Client: The target is 4,5-dioxygenase: MQRIKGYHAHVYFDASTIDQARVLCEEASRLFPLKMGRVHERPVGPHPDWSCQLSFDPQYIGVVLPWLALYRKGLVIFLHPNTGDELADHTDHAIWMGAMRPLDLSVF

The starting nanobody is: QLQLVETGGGLVKPGGSLRLSCVVSGFTFSELFLAWVRQAPGKELEWVSSIFVLLDVTYYEDSVKGRFTISTDNAKNTLYLQMSSLKPEDTAVYYCARGKKATLGDIGAFDHWGQGTQVTVSS

Backbone model:
Amino acid sequence: MQRIKGYHAHVYFDASTIDQARVLCEEASRLFPLKMGRVHERPVGPHPDWSCQLSFDPQYIGVVLPWLALYRKGLVIFLHPNTGDELADHTDHAIWMGAMRPLDLSVF
Amino acid sequence: QLQLVETGGGLVKPGGSLRLSCVVSGFTFSELFLAWVRQAPGKELEWVSSIFVLLDVTYYEDSVKGRFTISTDNAKNTLYLQMSSLKPEDTAVYYCARGKKATLGDIGAFDHWGQGTQVTVSS
């Protein structure tokens, strides 16, 4: 059984939705004990869209996940655990809200 | 001016029930992370139960599960703790507290506290 060490939630956006995404991530950071990363205005890593990463400990999944589901208001969110197996975390373990987006898996 | 005011404490026999209330002002109530914390005589603070009001998500310390119920009345900005099957070891001052974030069981994360209400469970 793999151990989950944490979660990442990637909020996806573009130039027309960046303000909405910034507000969502800042509000999540205010409400929950999580780390808000940079608001990327270009694709980085495996992500096909602009994005902002939220990082949090496993014990908070039960409040962060439903909050994001209810308040993302159309933004696509890619959520995954951190188990030490990066490829599986971005494939078999992935949770998508709103739509699936094609990841660049060659970075793993 | 953020205020939390507890009421409802008292003396009750073992096996009895009490309901504690905490009226909250100065916050947007629906966005709050609220908790009950207690301190028995000569003991350290002990987290009892928490609620993330927006989602109605509740948490309980193991020793009170099944006996205590945390709830809110959002229209009255009021937090409740319904205590039943009370035991002498539940004797304590009960505080309501607000956390800046939805932290679980971390006493140091609570930044606003009420004055407390005494609960005494005794024959």

Consultant: All structures and binding changes here are computed predictions, not laboratory observations.

Client: Is there any binding benefit from T103S in the first round?

Consultant: No predicted benefit, no harm. In the binder's CDR3 loop, Thr103 rests against target Pro33, while the smaller serine only grazes target Tyr60. The starting design remains the parent sequence, the best so far and the basis for the next mutation.

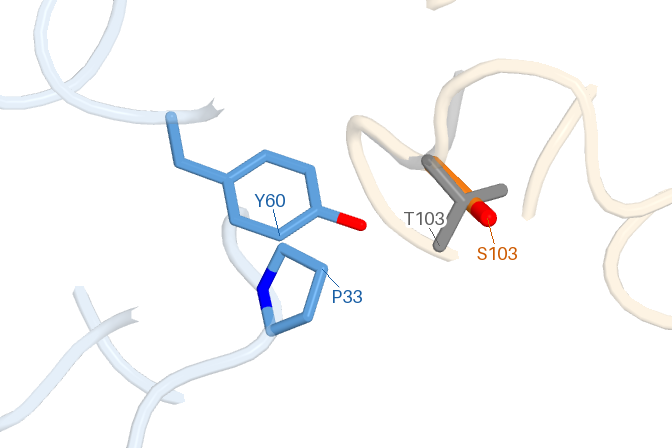
T103S beside target Pro33 and Tyr60, with the old side chain gray, the new one orange and target residues blue. Dashes in these pictures mark polar contacts in a single prediction; the text follows the consensus of the predictions, so the two can differ.

Client: Give me a call on K101F with L104M: keep, cut, or indifferent?

Consultant: Cut; predicted binding worsens. In CDR3, Lys101 hydrogen-bonds to the backbone of target Ser29 and lies against Leu31, Phe32 and Pro33, while binder Leu104 meets target Tyr60. Phenylalanine cannot make that bond, but the mutant has no reliable placement, so the cause is uncertain.

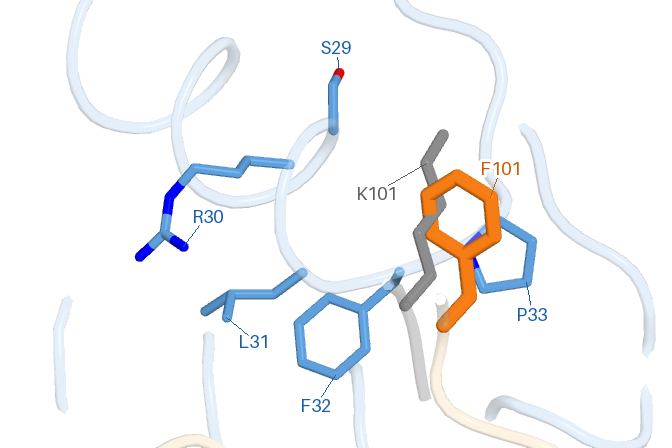
K101F beside target residues Ser29 through Pro33.

Client: Would V57T with A102V likely compromise the binder's hold?

Consultant: Unlikely; the hold is predicted to tighten, and both join the parent sequence. Position 57 in CDR2 still touches target Val63, which binder Leu55 now reaches too. Position 102 in CDR3 keeps its backbone-to-backbone hydrogen bond with target Leu31 and its contact with Phe32. Valine may fill that hydrophobic spot better, though this round cannot separate the mutations.

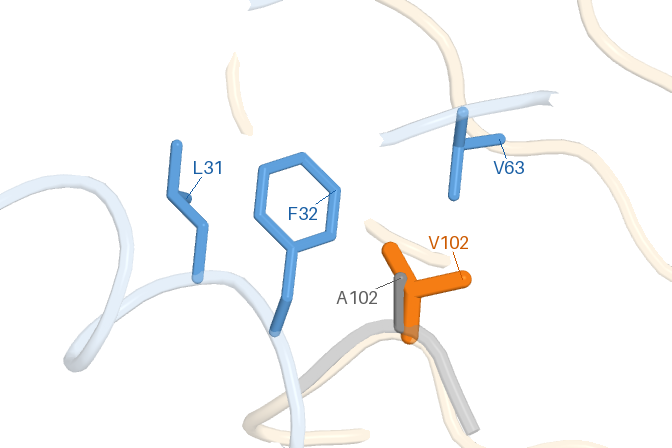
A102V beside target Leu31, Phe32 and Val63.

Client: Any benefit from F52Y with K101F?

Consultant: None. The pair is a large predicted liability. Phe52 in CDR2 sits against target Phe32 and Val63, a greasy patch that may not welcome a hydroxyl, and binder Lys101 again loses its hydrogen-bonding group. No dependable bound structure emerges to show which matters more.

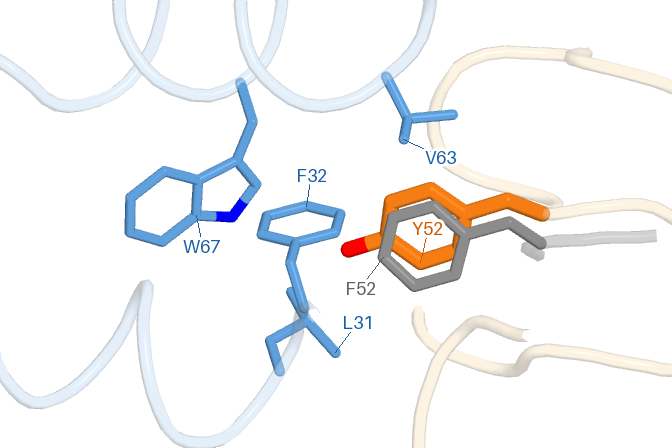
F52Y beside target Leu31, Phe32, Val63 and Trp67.

Client: Y59F with V102Y: keep, cut, or indifferent?

Consultant: Cut; modelled binding worsens sharply. Tyr59 in CDR2 only brushes target Val63, and phenylalanine there makes no lasting contact. Binder Tyr102 keeps the backbone bond and extends beyond target Phe32 to Tyr60 and Val63. Its ring may be too bulky, but the contacts alone don't explain the drop.

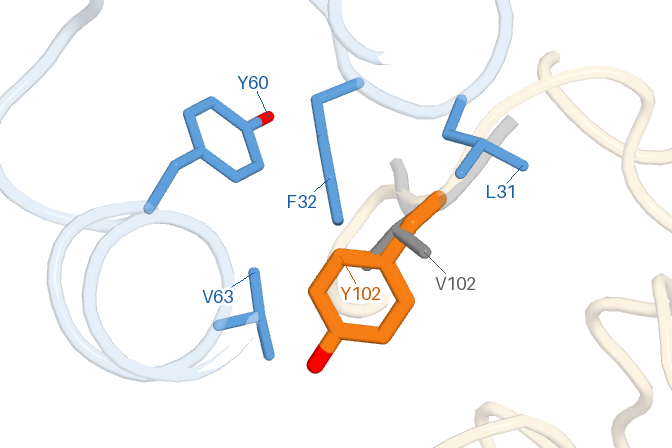
V102Y beside target Leu31, Phe32, Tyr60 and Val63.

Client: Would L32S with A109K likely weaken the hold?

Consultant: Unlikely; the computed hold tightens, so both carry forward. Neither binder position, 32 in CDR1 or 109 in CDR3, consistently touches the target before or after. Elsewhere, binder Glu31 gains a salt bridge to target Arg30 while nearing the like-charged Glu27, and binder Phe52 picks up target Leu31. Binder Leu55 loses target Val63 and Pro66, and binder Thr57 loses Val63 too. The effect may be indirect, through loop shape.

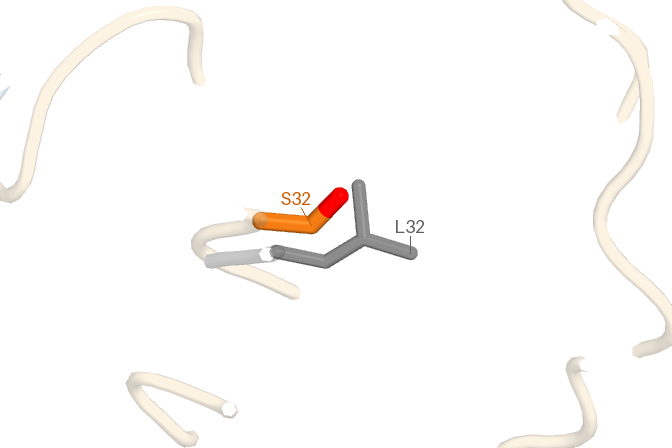
L32S, with no target residue close enough to draw.

Client: Any benefit from the reversal V102A?

Consultant: None. It's a major predicted liability. Alanine keeps the backbone bond to target Leu31 and still touches Phe32. Binder Phe52 loses target Leu31, while binder Thr57 and Tyr59 gain target Val63. This round isolates position 102, and suggests that valine's two extra methyl groups give a snugger fit. Val102 stays.

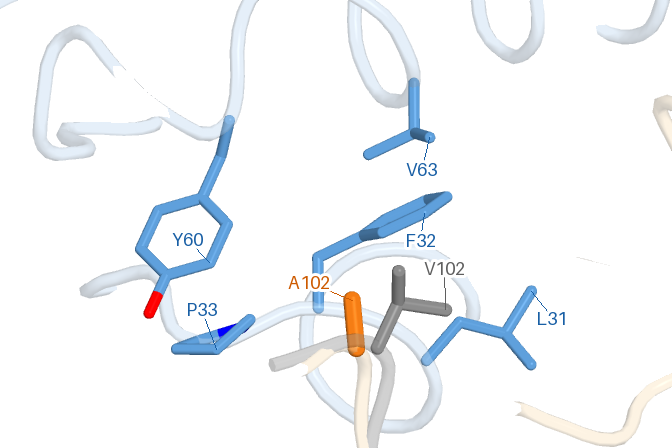
V102A beside target Leu31, Phe32, Pro33, Tyr60 and Val63.

Client: What's your call on L54G with K101F?

Consultant: Cut; predicted binding is far worse. Leu54 in CDR2 leans on target Tyr71, and glycine removes that side chain altogether. Binder Lys101 also gives up the amine that bonds to target Ser29. Either loss could matter, but the mutant cannot be placed with any certainty.

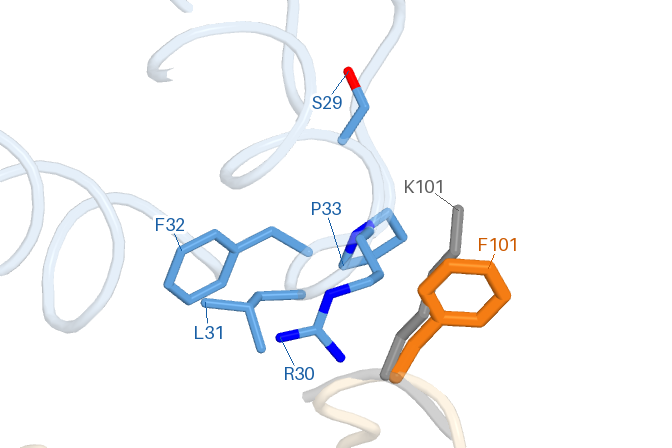
K101F beside the target stretch from Ser29 to Pro33.

Client: Would L54Q with T103G likely compromise the hold?

Consultant: Yes, the prediction is a weaker hold. Binder Gln54 stays against target Tyr71 and adds hydrogen bonds to it and Trp67, which binder Phe52 now touches too. Binder Gly103 loses threonine's faint contact with target Pro33 and Tyr60. The new bonds may not repay the cost of taking an amide out of water, or glycine may loosen CDR3.

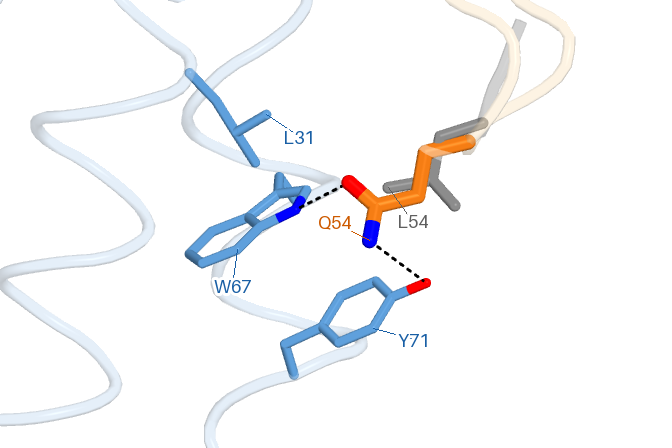
L54Q beside target Leu31, Trp67 and Tyr71.

Client: Any binding benefit from T103F?

Consultant: Yes, a predicted benefit, and it enters the parent sequence. Where threonine only skims target Pro33 and Tyr60, phenylalanine settles against Pro33. Neighboring binder Leu104 also gains a backbone hydrogen bond to target Tyr60. Aromatic rings pair well with proline, which may steady this part of the loop.

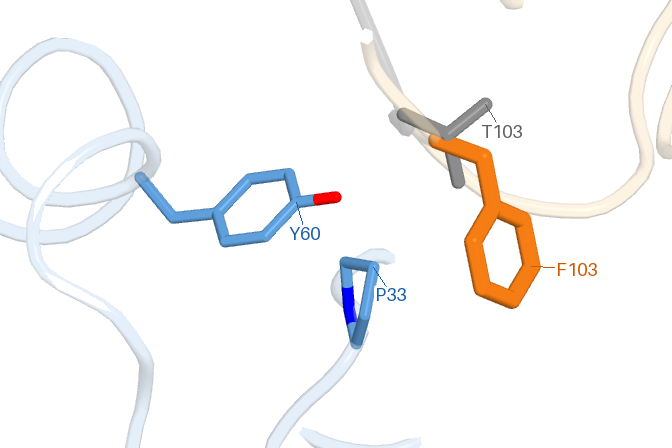
T103F beside target Pro33 and Tyr60.

Client: F52L with K101M: keep, cut, or indifferent?

Consultant: Cut; computed binding falls steeply. Leucine removes the binder's aromatic ring that meets target Phe32. Methionine resembles lysine's long stem, which lies along target Arg30, Leu31 and Phe32, but lacks the charged tip that bonds to Ser29. Without a trustworthy bound structure, both remain suspects.

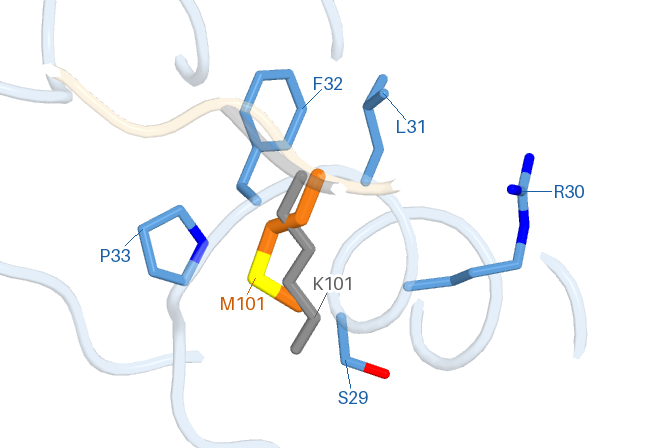
K101M beside target residues Ser29 through Pro33.

Client: Would L54Y likely loosen the binder's grip?

Consultant: Yes, it's expected to. Binder Leu54 contacts only target Tyr71, whereas tyrosine also reaches Leu31 and Trp67. More contact need not mean a better fit, and the site may prefer a compact, nonpolar side chain. The parent sequence keeps leucine.

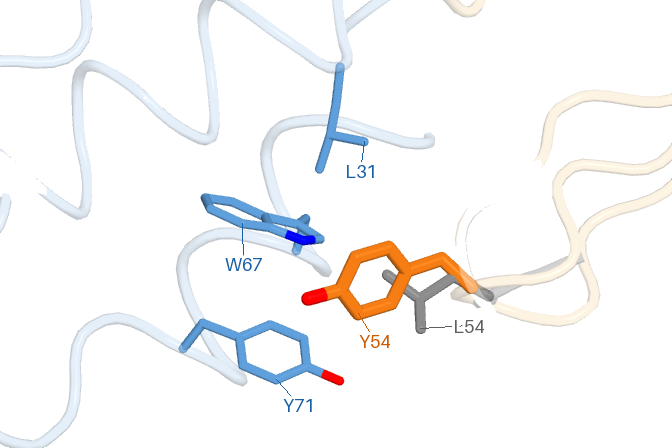
L54Y beside target Leu31, Trp67 and Tyr71.

Client: Is anything gained from T57L?

Consultant: No benefit and no harm in the prediction, so binder Thr57 stays. Leucine rests on target Val63 just as threonine and the original valine do, which suggests a tolerant position.

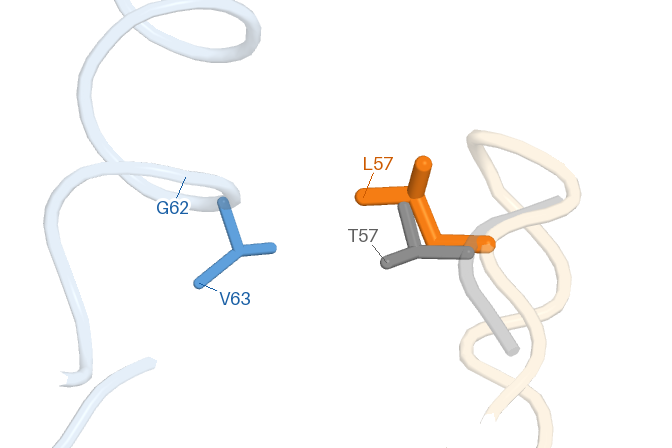
T57L beside target Gly62 and Val63.

Client: Give me a call on L54F with K101I.

Consultant: Cut; expected binding is much worse. Phenylalanine puts a larger group where leucine meets target Tyr71, and isoleucine cannot reproduce lysine's hydrogen bond to target Ser29. How this mutant would sit is unresolved, so neither mutation takes the blame alone.

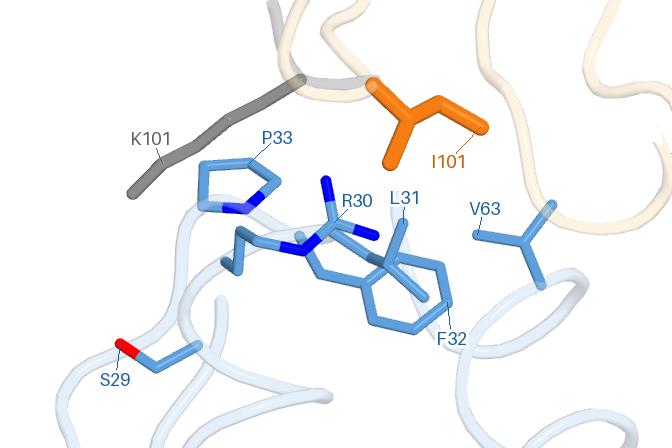
K101I beside target Ser29 through Pro33, and Val63.

Client: Would E31S likely compromise the hold?

Consultant: Unlikely; the modelled hold stays about the same, and the parent sequence is unchanged. Glu31 in CDR1 forms a salt bridge with target Arg30 but sits near the negative Glu27. Serine only brushes target Arg30 and Leu31. Losing an attraction and a repulsion together may roughly cancel.

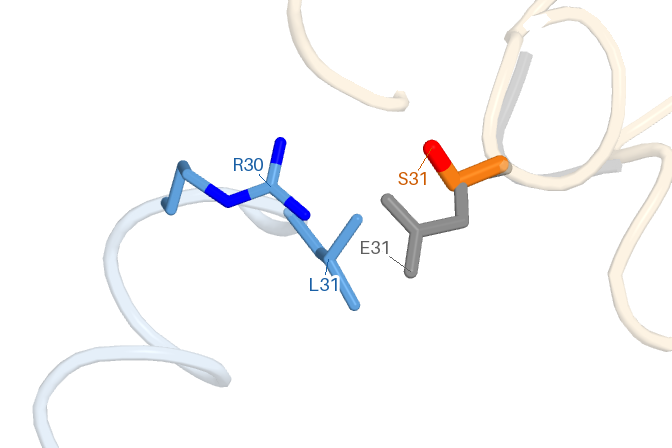
E31S beside target Arg30 and Leu31.

Client: Any benefit from L55I with F103S?

Consultant: None. It's a severe predicted liability. Leu55 in CDR2 nestles against Val63, Pro66 and Trp67 on a target helix, while isoleucine, branching nearer the backbone, meets Pro66 and Leu70. Binder Ser103 trades the ring's contact with target Pro33 for a glancing one with Tyr60, and binder Leu104 loses its backbone bond. Either mutation could contribute.

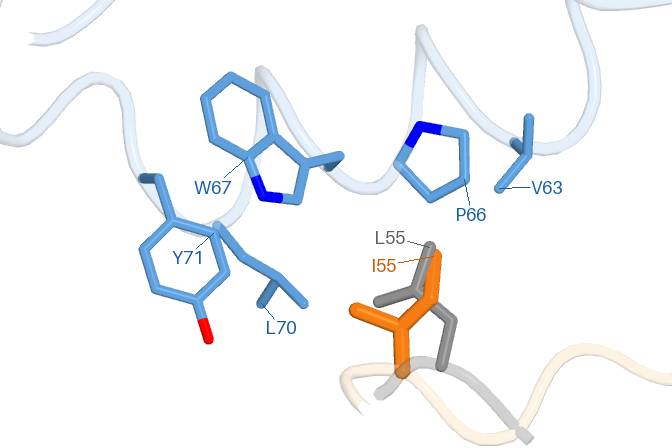
L55I beside target Val63, Pro66, Trp67, Leu70 and Tyr71.

Client: Which design comes out best overall?

Consultant: The one carrying L32S, V57T, A102V, T103F and A109K. It is predicted to bind far better than the start, with a confidently modelled interface.

Its sequence is: QLQLVETGGGLVKPGGSLRLSCVVSGFTFSESFLAWVRQAPGKELEWVSSIFVLLDTTYYEDSVKGRFTISTDNAKNTLYLQMSSLKPEDTAVYYCARGKKVFLGDIGKFDHWGQGTQVTVSS

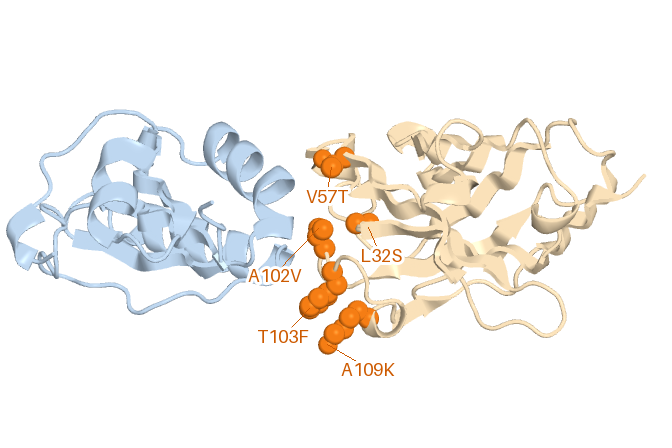
The whole final complex, with the target pale blue, the binder pale orange and side chains that differ from the start as orange spheres.

Client: What does this target want from a binder?

Consultant: The predictions favor well-fitted hydrophobic contacts, supported by hydrogen bonds involving the backbone. In CDR3, that means valine over alanine at 102 against target Phe32, an aromatic ring at 103 against target Pro33, and Leu104 against target Gln59 and Tyr60. They also favor keeping binder Lys101 and its bond to target Ser29. Every variant replacing it with a hydrophobic residue fares worse, although each carries a second mutation.

In CDR2, the favored design has Phe52 on target Phe32, Leu54 on target Tyr71, and Leu55 on target Val63, Pro66 and Trp67. Binder positions 31 and 57 look more forgiving, while Ser32 and Lys109 help as a pair without steady contact.

The predictions argue against tyrosine at binder position 54 and, less directly because the mutations come in pairs, against glutamine at 54, isoleucine at 55 and tyrosine at 102. Added bulk or extra hydrogen bonds alone do not ensure better predicted binding.